Tuning a minibinder against a Bacillaceae SRPBCC family protein

The target is an SRPBCC family protein from Bacillaceae, possibly a single domain of it, and its site poses a problem of fit. A helix rich in nonpolar side chains lies near loops bearing phenylalanines, with charged and polar groups close by. A binder has to shield the greasy surface from water without burying a polar group that lacks a partner. The structures here are computed, not measured, so read every effect on binding as a prediction.

Target sequence: MGRGTFKYETTIDAPLSEVWDFFKSAENLTVITSFPRIKLHSDSSTIEGNHIEMELNFGVVQKKWTAKILEVKEEEYFIDKGVKIPFPFIEWEHRHQFDSDGSRTKMTDIVNYQASIPNLFVTLVLRQMFSGRKKVLVKKFTSK

Starting binder, a helical protein of 83 residues: MDEFEEALEIFAESGFRRLSKLSYAILRLYRAYKRKHGDDPDSLYEKFDAVYAEKEDEFEKAFEKNDDDGIDEIVEAFEEVLR

Predicted complex (target, then binder):
């Protein structure tokens, strides 16, 4: 059983305001996440205090995940926390950081977690998931 | 079935070829290790963390390249530690 921090960076060829607008609703997760597939069951607005209820489909297994938006600083970051989360996670806090690089945006995902499986496997799964999200994000914003 | 086995089965059935391949291989090794040495999860987790610490760059490379060779190297590292 281990605590860990996972960090993933994505550079998006778009202005900060455009990228931020995309992430104002958790509907973006259904678009950019191919595994697990995500279905929303609640209001999905990225607003402090809002609860976002999701169903994650891993193929043969479906899991519920409820996140609470803890903090939102417009065009800077937002933080969510898992308040009902499935095995193997015990704790989950996710910072979404956005920084302008002139005409580009650097998005940094920082996940602080506690899980009941070795950190190695958490890291591998998260890297797979965020790598897949990065591919979709980059394609979405560079198809000019 | 313990919690680690359940997680490995979920990942093995994920539909993502590389994650599935790795997870299935680790599940087989884990079950074989448990049959031979008994259920000692703290010792086993230390062995897995040691593999990760030694091979972190190779693991990262394997997951960036859409390539089976990197996954095979990861599996071989675990086999060596779990003998």
């Amino acid at each position: 059983m281990g605590r860990g921090t996972f960090k993933y960076e994505t550079t998006i060829d778009a202005p900060l305001s455009e990228v931020w607008d995309f992430f104002k609703s958790a509907e973006n997760l259904t678009v950019i996440t191919s595994f697990p597939r995500i279905k929303l069951h609640s209001d999905s607005s990225t607003i402090e205090g809002n609860h976002i209820e999701m169903e994650l489909n891993f193929g043969v297994v479906q899991k519920k995940w409820t996140a609470k938006i803890l903090e939102v600083k417009e065009e800077e970051y937002f933080i969510d926390k898992g308040v009902k989360i499935p095995f193997p996670f015990i704790e989950w806090e996710h910072r979404h950081q956005f920084d302008s690089d002139g005409s580009r945006t650097k998005m940094t995902d920082i996940v602080n977690y506690q899980a009941s499986i070795p950190n190695l496997f958490v890291t591998l799964v998260l890297r797979q998931m965020f790598s897949g999200r990065k591919k979709v994000l980059v394609k979405k914003f560079t198809s000019k | 079935m313990d919690e680690f086995e359940e997680a490995l089965e979920i990942f093995a059935e994920s539909g993502f070829r590389r994650l599935s391949k790795l997870s299935y291989a680790i599940l087989r090794l884990y079950r074989a290790y448990k049959r031979k040495h008994g259920d000692d999860p703290d010792s086993l987790y230390e062995k897995f963390d040691a593999v990760y610490a030694e091979k972190e760059d190779e693991f990262e490379k394997a997951f960036e390249k859409n390539d089976d060779d990197g996954i095979d190297e990861i599996v071989e590292a675990f086999e060596e530690v779990l003998r």

Each mutant is built from, and compared with, the current lead, which at first is the starting binder. All mutations are in the binder.

1. Ser14, in the loop after the binder's first helix, rests against the target's Phe35. For S14A, the model expects binding to hold. Alanine keeps that contact, suggesting that the serine hydroxyl adds little. Elsewhere, the binder's Glu60 loses its salt bridge to target Arg127, while binder Glu64 comes against that arginine. The lead is unchanged.

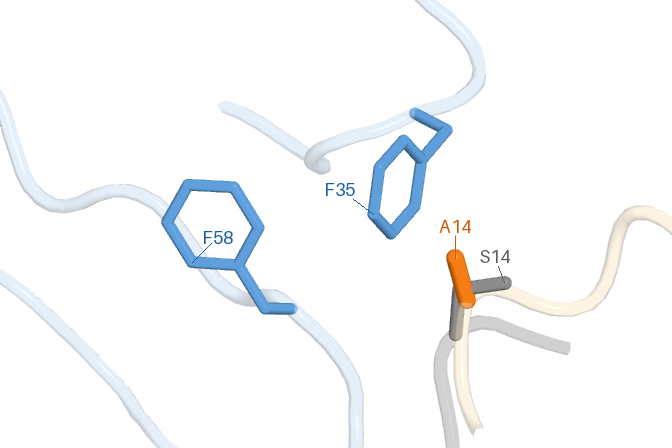
S14A beside target Phe35 and Phe58, with the old side chain in gray, the new one in orange and the target's residues in blue. These views use one predicted model apiece and draw its polar contacts as dashes; the text goes by what most predictions agree on, which may be fewer bonds.

2. F78Y adds a hydroxyl to a ring in the fourth helix that touches target Leu120. The mutation seems to leave predicted affinity intact. Tyrosine retains the contact, and the binder's Tyr52 gains a hydrogen bond to target Thr123. Either ring apparently covers the leucine adequately, and Phe78 stays.

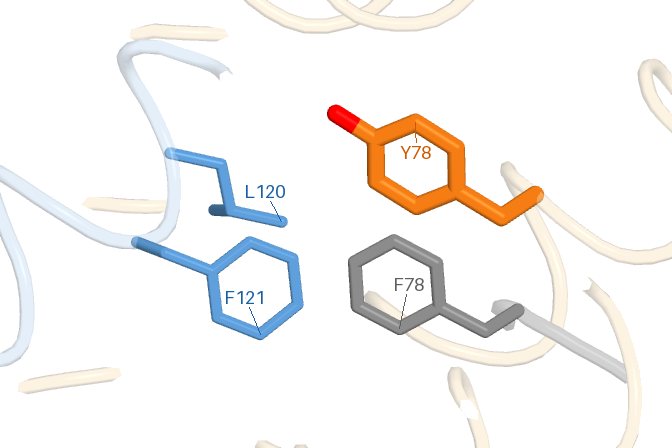
F78Y with target Leu120 and Phe121.

3. The binder is altered by S14T, again at the serine beside target Phe35. Its modelled grip stays about as it was. Threonine meets the same ring, and its extra methyl group finds no new partner. The starting binder remains the current lead.

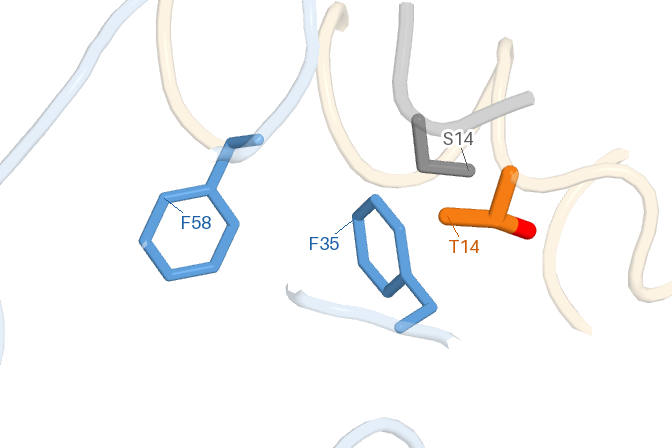
S14T with target Phe35 and Phe58.

4. Glu13, in the first helix, only grazes target Val60. In the E13M mutant, predicted recognition of the target is essentially unchanged. Methionine does settle against the valine, but a contact at the rim may bury too little surface to matter. The mutation is not kept.

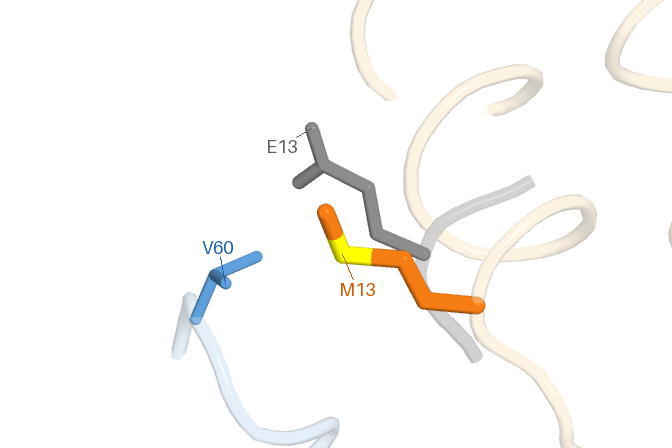
E13M with target Val60.

5. Phe59, in the third helix, lies against target Leu120 and Leu124. For F59V, the model expects binding to stay level. The much smaller valine still reaches both leucines, so this position appears not to require an aromatic ring. With nothing gained, the lead keeps Phe59.

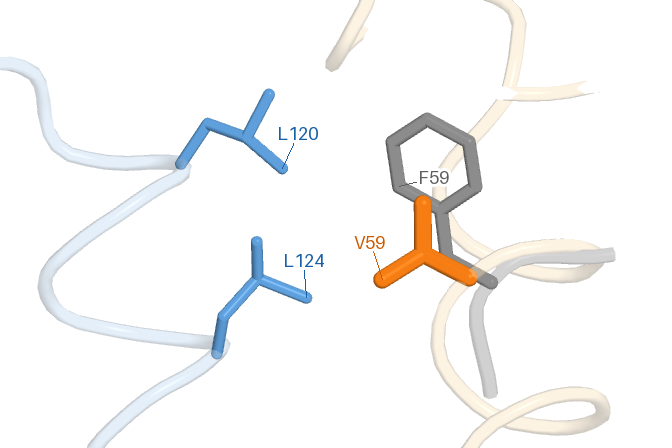
F59V with target Leu120 and Leu124.

6. S14A, F16H and R18N come together. The loop residues Ser14 and Phe16 both touch target Phe35, while Arg18, in the second helix, brushes target Gln128. The trio seems to enhance predicted affinity and becomes the current lead. Ala14 stays on Phe35, joined by the binder's Leu19, and Asn18 has no lasting partner. His16 lies against Gln128 and hydrogen bonds to it, as a polar ring can and phenylalanine cannot. That bond is a plausible cause, and S14A alone was neutral, but this mutant cannot apportion the credit.

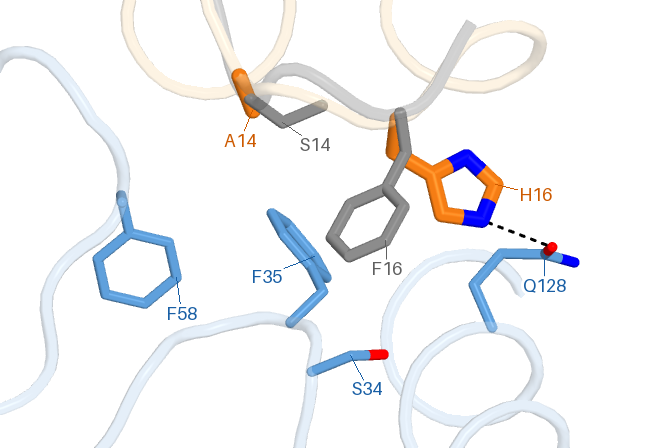
F16H and S14A with target Ser34, Phe35, Phe58 and Gln128.

7. The binder is altered by A14G, which removes the methyl group touching target Phe35. Its computed hold is much the same. Gly14 only skims target Phe58, but the backbones of binder Gly15 and that phenylalanine now share a hydrogen bond, and binder Asp49 bonds to the backbone of target Leu120. These gains may offset the lost packing. Ala14 stays.

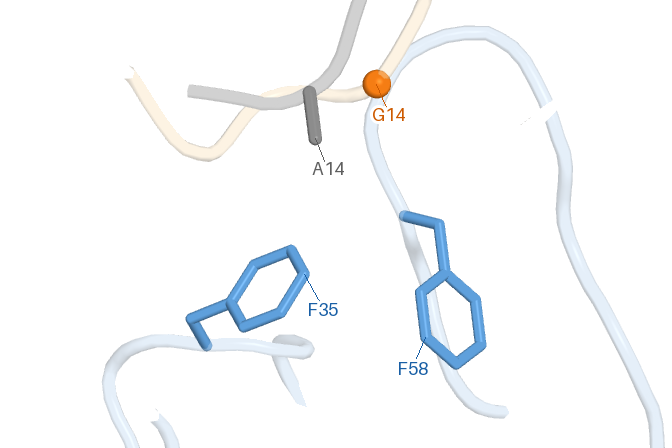
A14G with target Phe35 and Phe58.

8. Ile10, in the first helix, makes nonpolar contact with target Phe58 and Val61. In the I10E mutant, predicted recognition is far better, and it becomes the current lead. Glutamate forms a salt bridge with target Lys63 and lies against target Phe87. It probably suits this spot because its methylene groups can cover a ring while its charged tip meets the lysine. The Gly15 and Asp49 hydrogen bonds appear too, but they accompanied A14G without a net gain, so the charge pair is the likelier explanation.

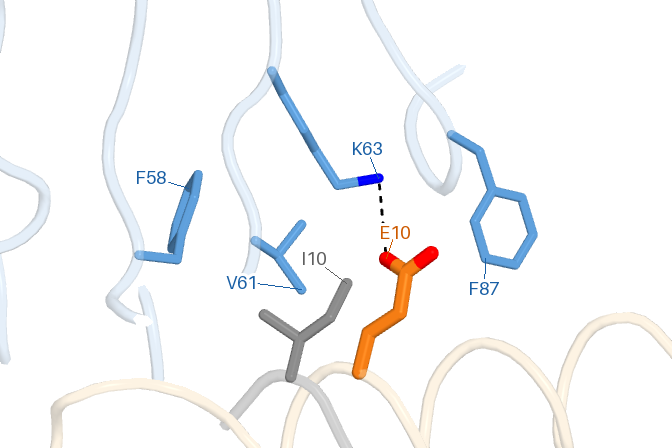
I10E with target Phe58, Val61, Lys63 and Phe87.

9. Glu60, in the third helix, lies along target Arg127 and forms a salt bridge with it. For E60I, the model expects binding to hold. Isoleucine gives up the charge pair but still touches the arginine, so packing against that long side chain may be a fair trade for an exposed salt bridge. The current lead keeps Glu60.

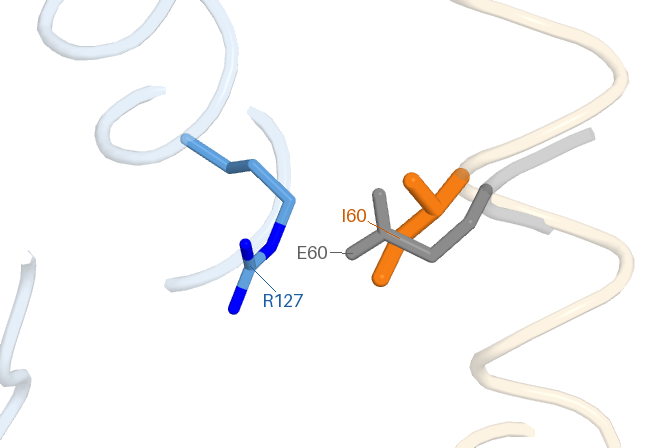
E60I with target Arg127.

10. A14L enlarges the loop residue that touches target Phe35. It seems to strengthen predicted affinity and is carried forward. Leu14 turns to target Phe58, while the binder's Ala7 and Phe11 gain contact with target Pro88. The Gly15 backbone bond is lost, as is the contact of binder Phe4 with target Phe121. Leucine probably has the reach to cover Phe58, which glycine, alanine, serine and threonine lack.

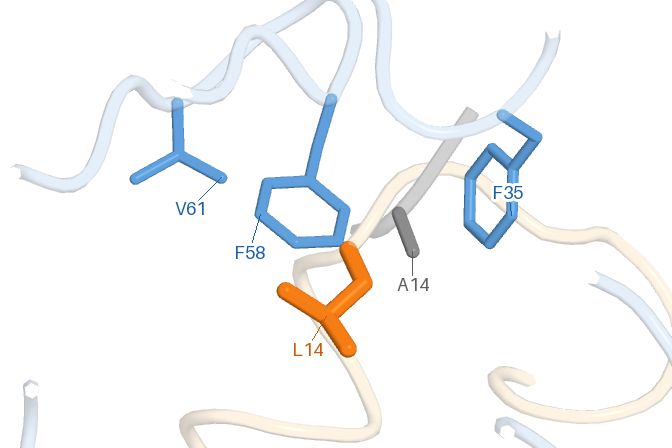
A14L with target Phe35, Phe58 and Val61.

11. The binder is altered by L8Y, L22W and Y45I. Leu8 and Leu22, in the first and second helices, both touch target Phe121. Tyr45, in the third, covers target Met1, Ser116, Ile117 and Pro118 and hydrogen bonds to the Ser116 backbone. The modelled grip loosens, and the mutant is dropped. The binder shifts, with Tyr8 adding target Val125, Trp22 moving to target Leu124, and Ile45 losing Met1 and the hydrogen bond. Crowding around Phe121 or the missing bond could be responsible, but the three mutations cannot be separated.

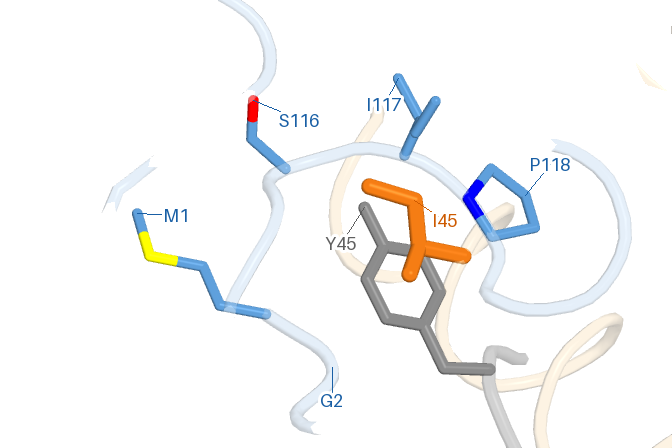
Y45I with target Met1, Gly2, Ser116, Ile117 and Pro118.

12. E6K, H16G and Y52F are combined. Glu6, in the first helix, touches target Phe87; His16 touches target Phe35 and bonds to Gln128; Tyr52, in the third helix, meets target Leu120 and Thr123. In this mutant, predicted recognition is far poorer, so the lead stands. No reliable bound arrangement emerges, leaving no contacts to interpret. Reversing a charge, stripping a loop side chain and removing a hydroxyl could each contribute.

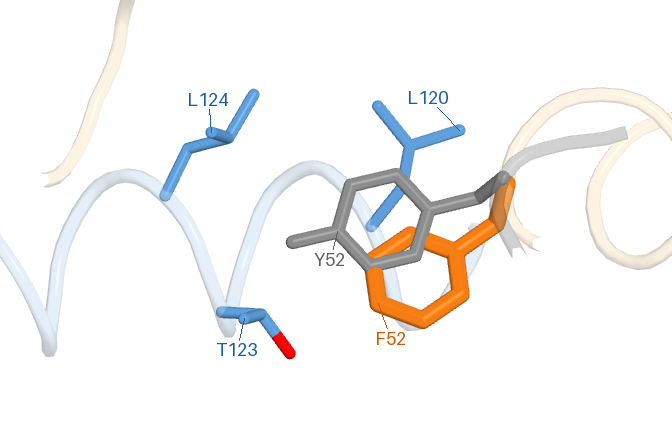
Y52F, with the mutant superimposed on the lead's pose, beside target Leu120, Thr123 and Leu124.

13. Phe4, early in the first helix, sits against target Ile117 and Pro118. For F4Y, the model expects binding to fall sharply. Tyrosine leaves those partners for target Met1 and hydrogen bonds to its backbone. The hydroxyl may be unwelcome on the nonpolar patch, drawing the ring toward a chain end that offers little support. Phe4 is retained.

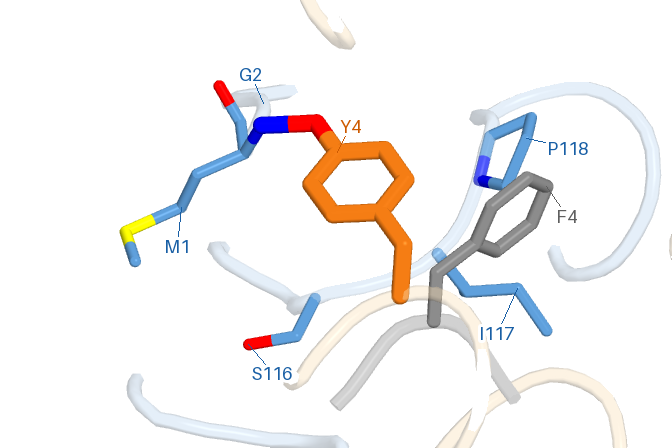
F4Y with target Met1, Gly2, Ser116, Ile117 and Pro118.

14. E13K, I26V and Y52L arrive together. Glu13 grazes target Val60 and Val61, Ile26 in the second helix touches target Phe121, and Tyr52 meets target Leu120 and Thr123. The set seems to diminish predicted affinity and is discarded. Lys13 stays marginal, Val26 still reaches Phe121, and Leu52 keeps Leu120 while trading Thr123 for Asn119. Smaller side chains may cover the target helix less fully, though these modest contact changes single out no cause.

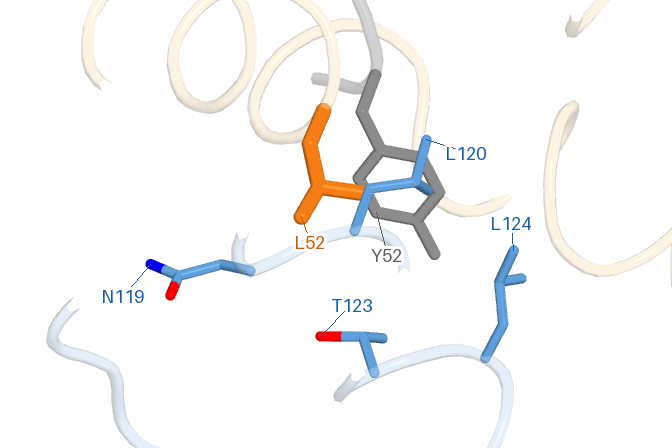
Y52L with target Asn119, Leu120, Thr123 and Leu124.

15. The binder is altered by E60I once more, now with Leu14 present and Glu60 still paired with target Arg127. Its modelled grip tightens, and this mutant becomes the current lead. Ile60 touches target Thr123 as well as Arg127, and the binder's Glu64 takes over the salt bridge. The likely benefit is added packing with no net loss of charge pairing. The same mutation was neutral before A14L, so its value appears to depend on the background.

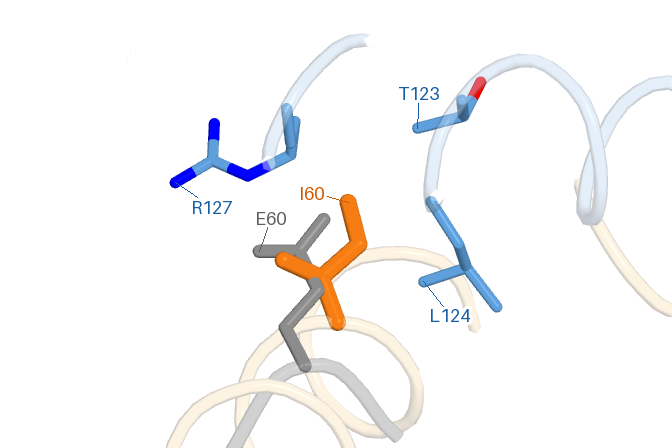
E60I with target Thr123, Leu124 and Arg127.

16. Ser23, in the second helix, lies just within reach of target Phe121. In the S23V mutant, predicted recognition is much poorer. Valine does contact the ring, but the binder's Glu3 and Glu6 lose target Phe87 and its Ala7 loses target Pro88, while its Phe11 and Leu14 move onto Phe87. A branched side chain may overfill this space and disturb the seating of the first helix. Ser23 stays.

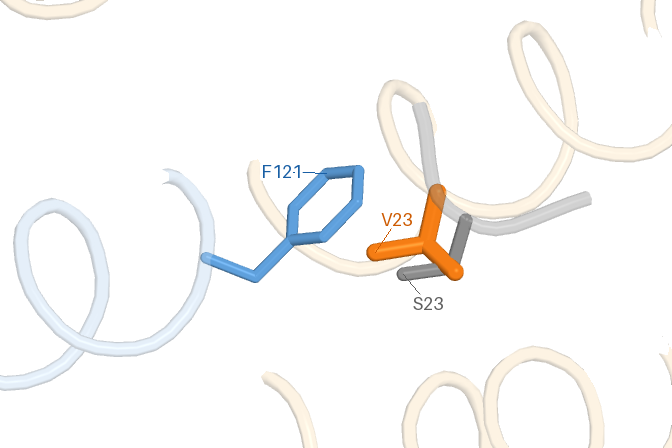
S23V with target Phe121.

17. Leu22, next along in the same helix, rests against target Phe121. For L22K, the model expects binding to drop steeply. The binder adopts a different pose, in which lysine has no consistent target contact. Burying a charge beside the ring is probably too costly to preserve the original fit. The lead keeps Leu22.

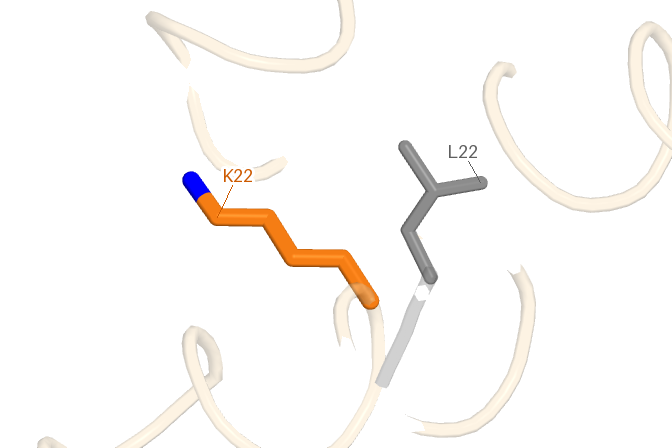
L22K, with the previous binder superimposed on the new pose and no target residue near enough to draw.

18. L19R replaces a leucine in the second helix that touches target Val125. It seems to weaken predicted affinity greatly and is rejected. Arginine finds no stable partner, and the binder slides: its Phe4 leaves target Pro118, and its Glu6 and Ala7 leave target Phe87. A new salt bridge from binder Glu3 to target Lys63 does not compensate. The likely problem is a charge where the target offers nonpolar surface.

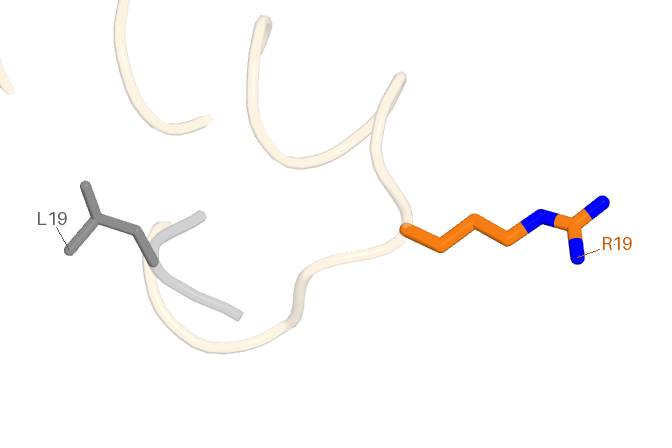
L19R, with the previous binder superimposed on the new pose and no target residue near enough to draw.

The best design overall is mutant 15, which carries I10E, S14L, F16H, R18N and E60I. It is predicted to bind far better than the starting binder, and its interface is modelled with confidence.

Final sequence: MDEFEEALEEFAELGHRNLSKLSYAILRLYRAYKRKHGDDPDSLYEKFDAVYAEKEDEFIKAFEKNDDDGIDEIVEAFEEVLR

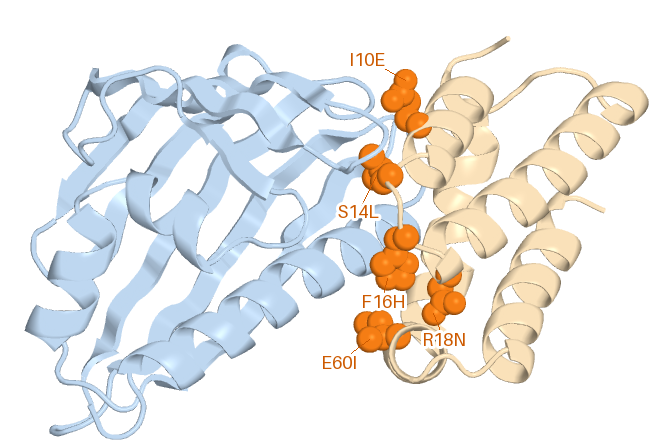
The final complex, with the target in pale blue, the binder in pale orange and side chains that differ from the start as orange spheres.

The predictions favor a close, nonpolar fit around the target's helix and the loop before it. Binder Leu8, Phe11, Leu22, Ile26 and Phe78 surround target Phe121, Leu19 covers target Val125, and Phe4, Tyr45 and Phe48 meet target Pro118. Binder Tyr52, Phe59 and Phe63 line the face bearing target Leu120 and Leu124. There is some latitude on that side, where valine at 59 and tyrosine at 78 are each tolerated.

Around this core, the predictions favor side chains matched to particular neighbors: glutamate at binder position 10 for target Lys63 and Phe87, leucine at 14 to reach target Phe58, and isoleucine at 60 against target Thr123 and Arg127, with Glu64 supplying the salt bridge. Histidine at 16 offers a hydrogen bond to target Gln128, though it was never tested alone.

They disfavor positive charge at binder positions 19 and 22, a hydroxyl on the ring at 4, and branched bulk at 23. Changes to Tyr45 and Tyr52 fared poorly only alongside other mutations, so the case for keeping them is less certain. Above all, the predictions favor a new contact only when the binder can make it without unseating the nonpolar core.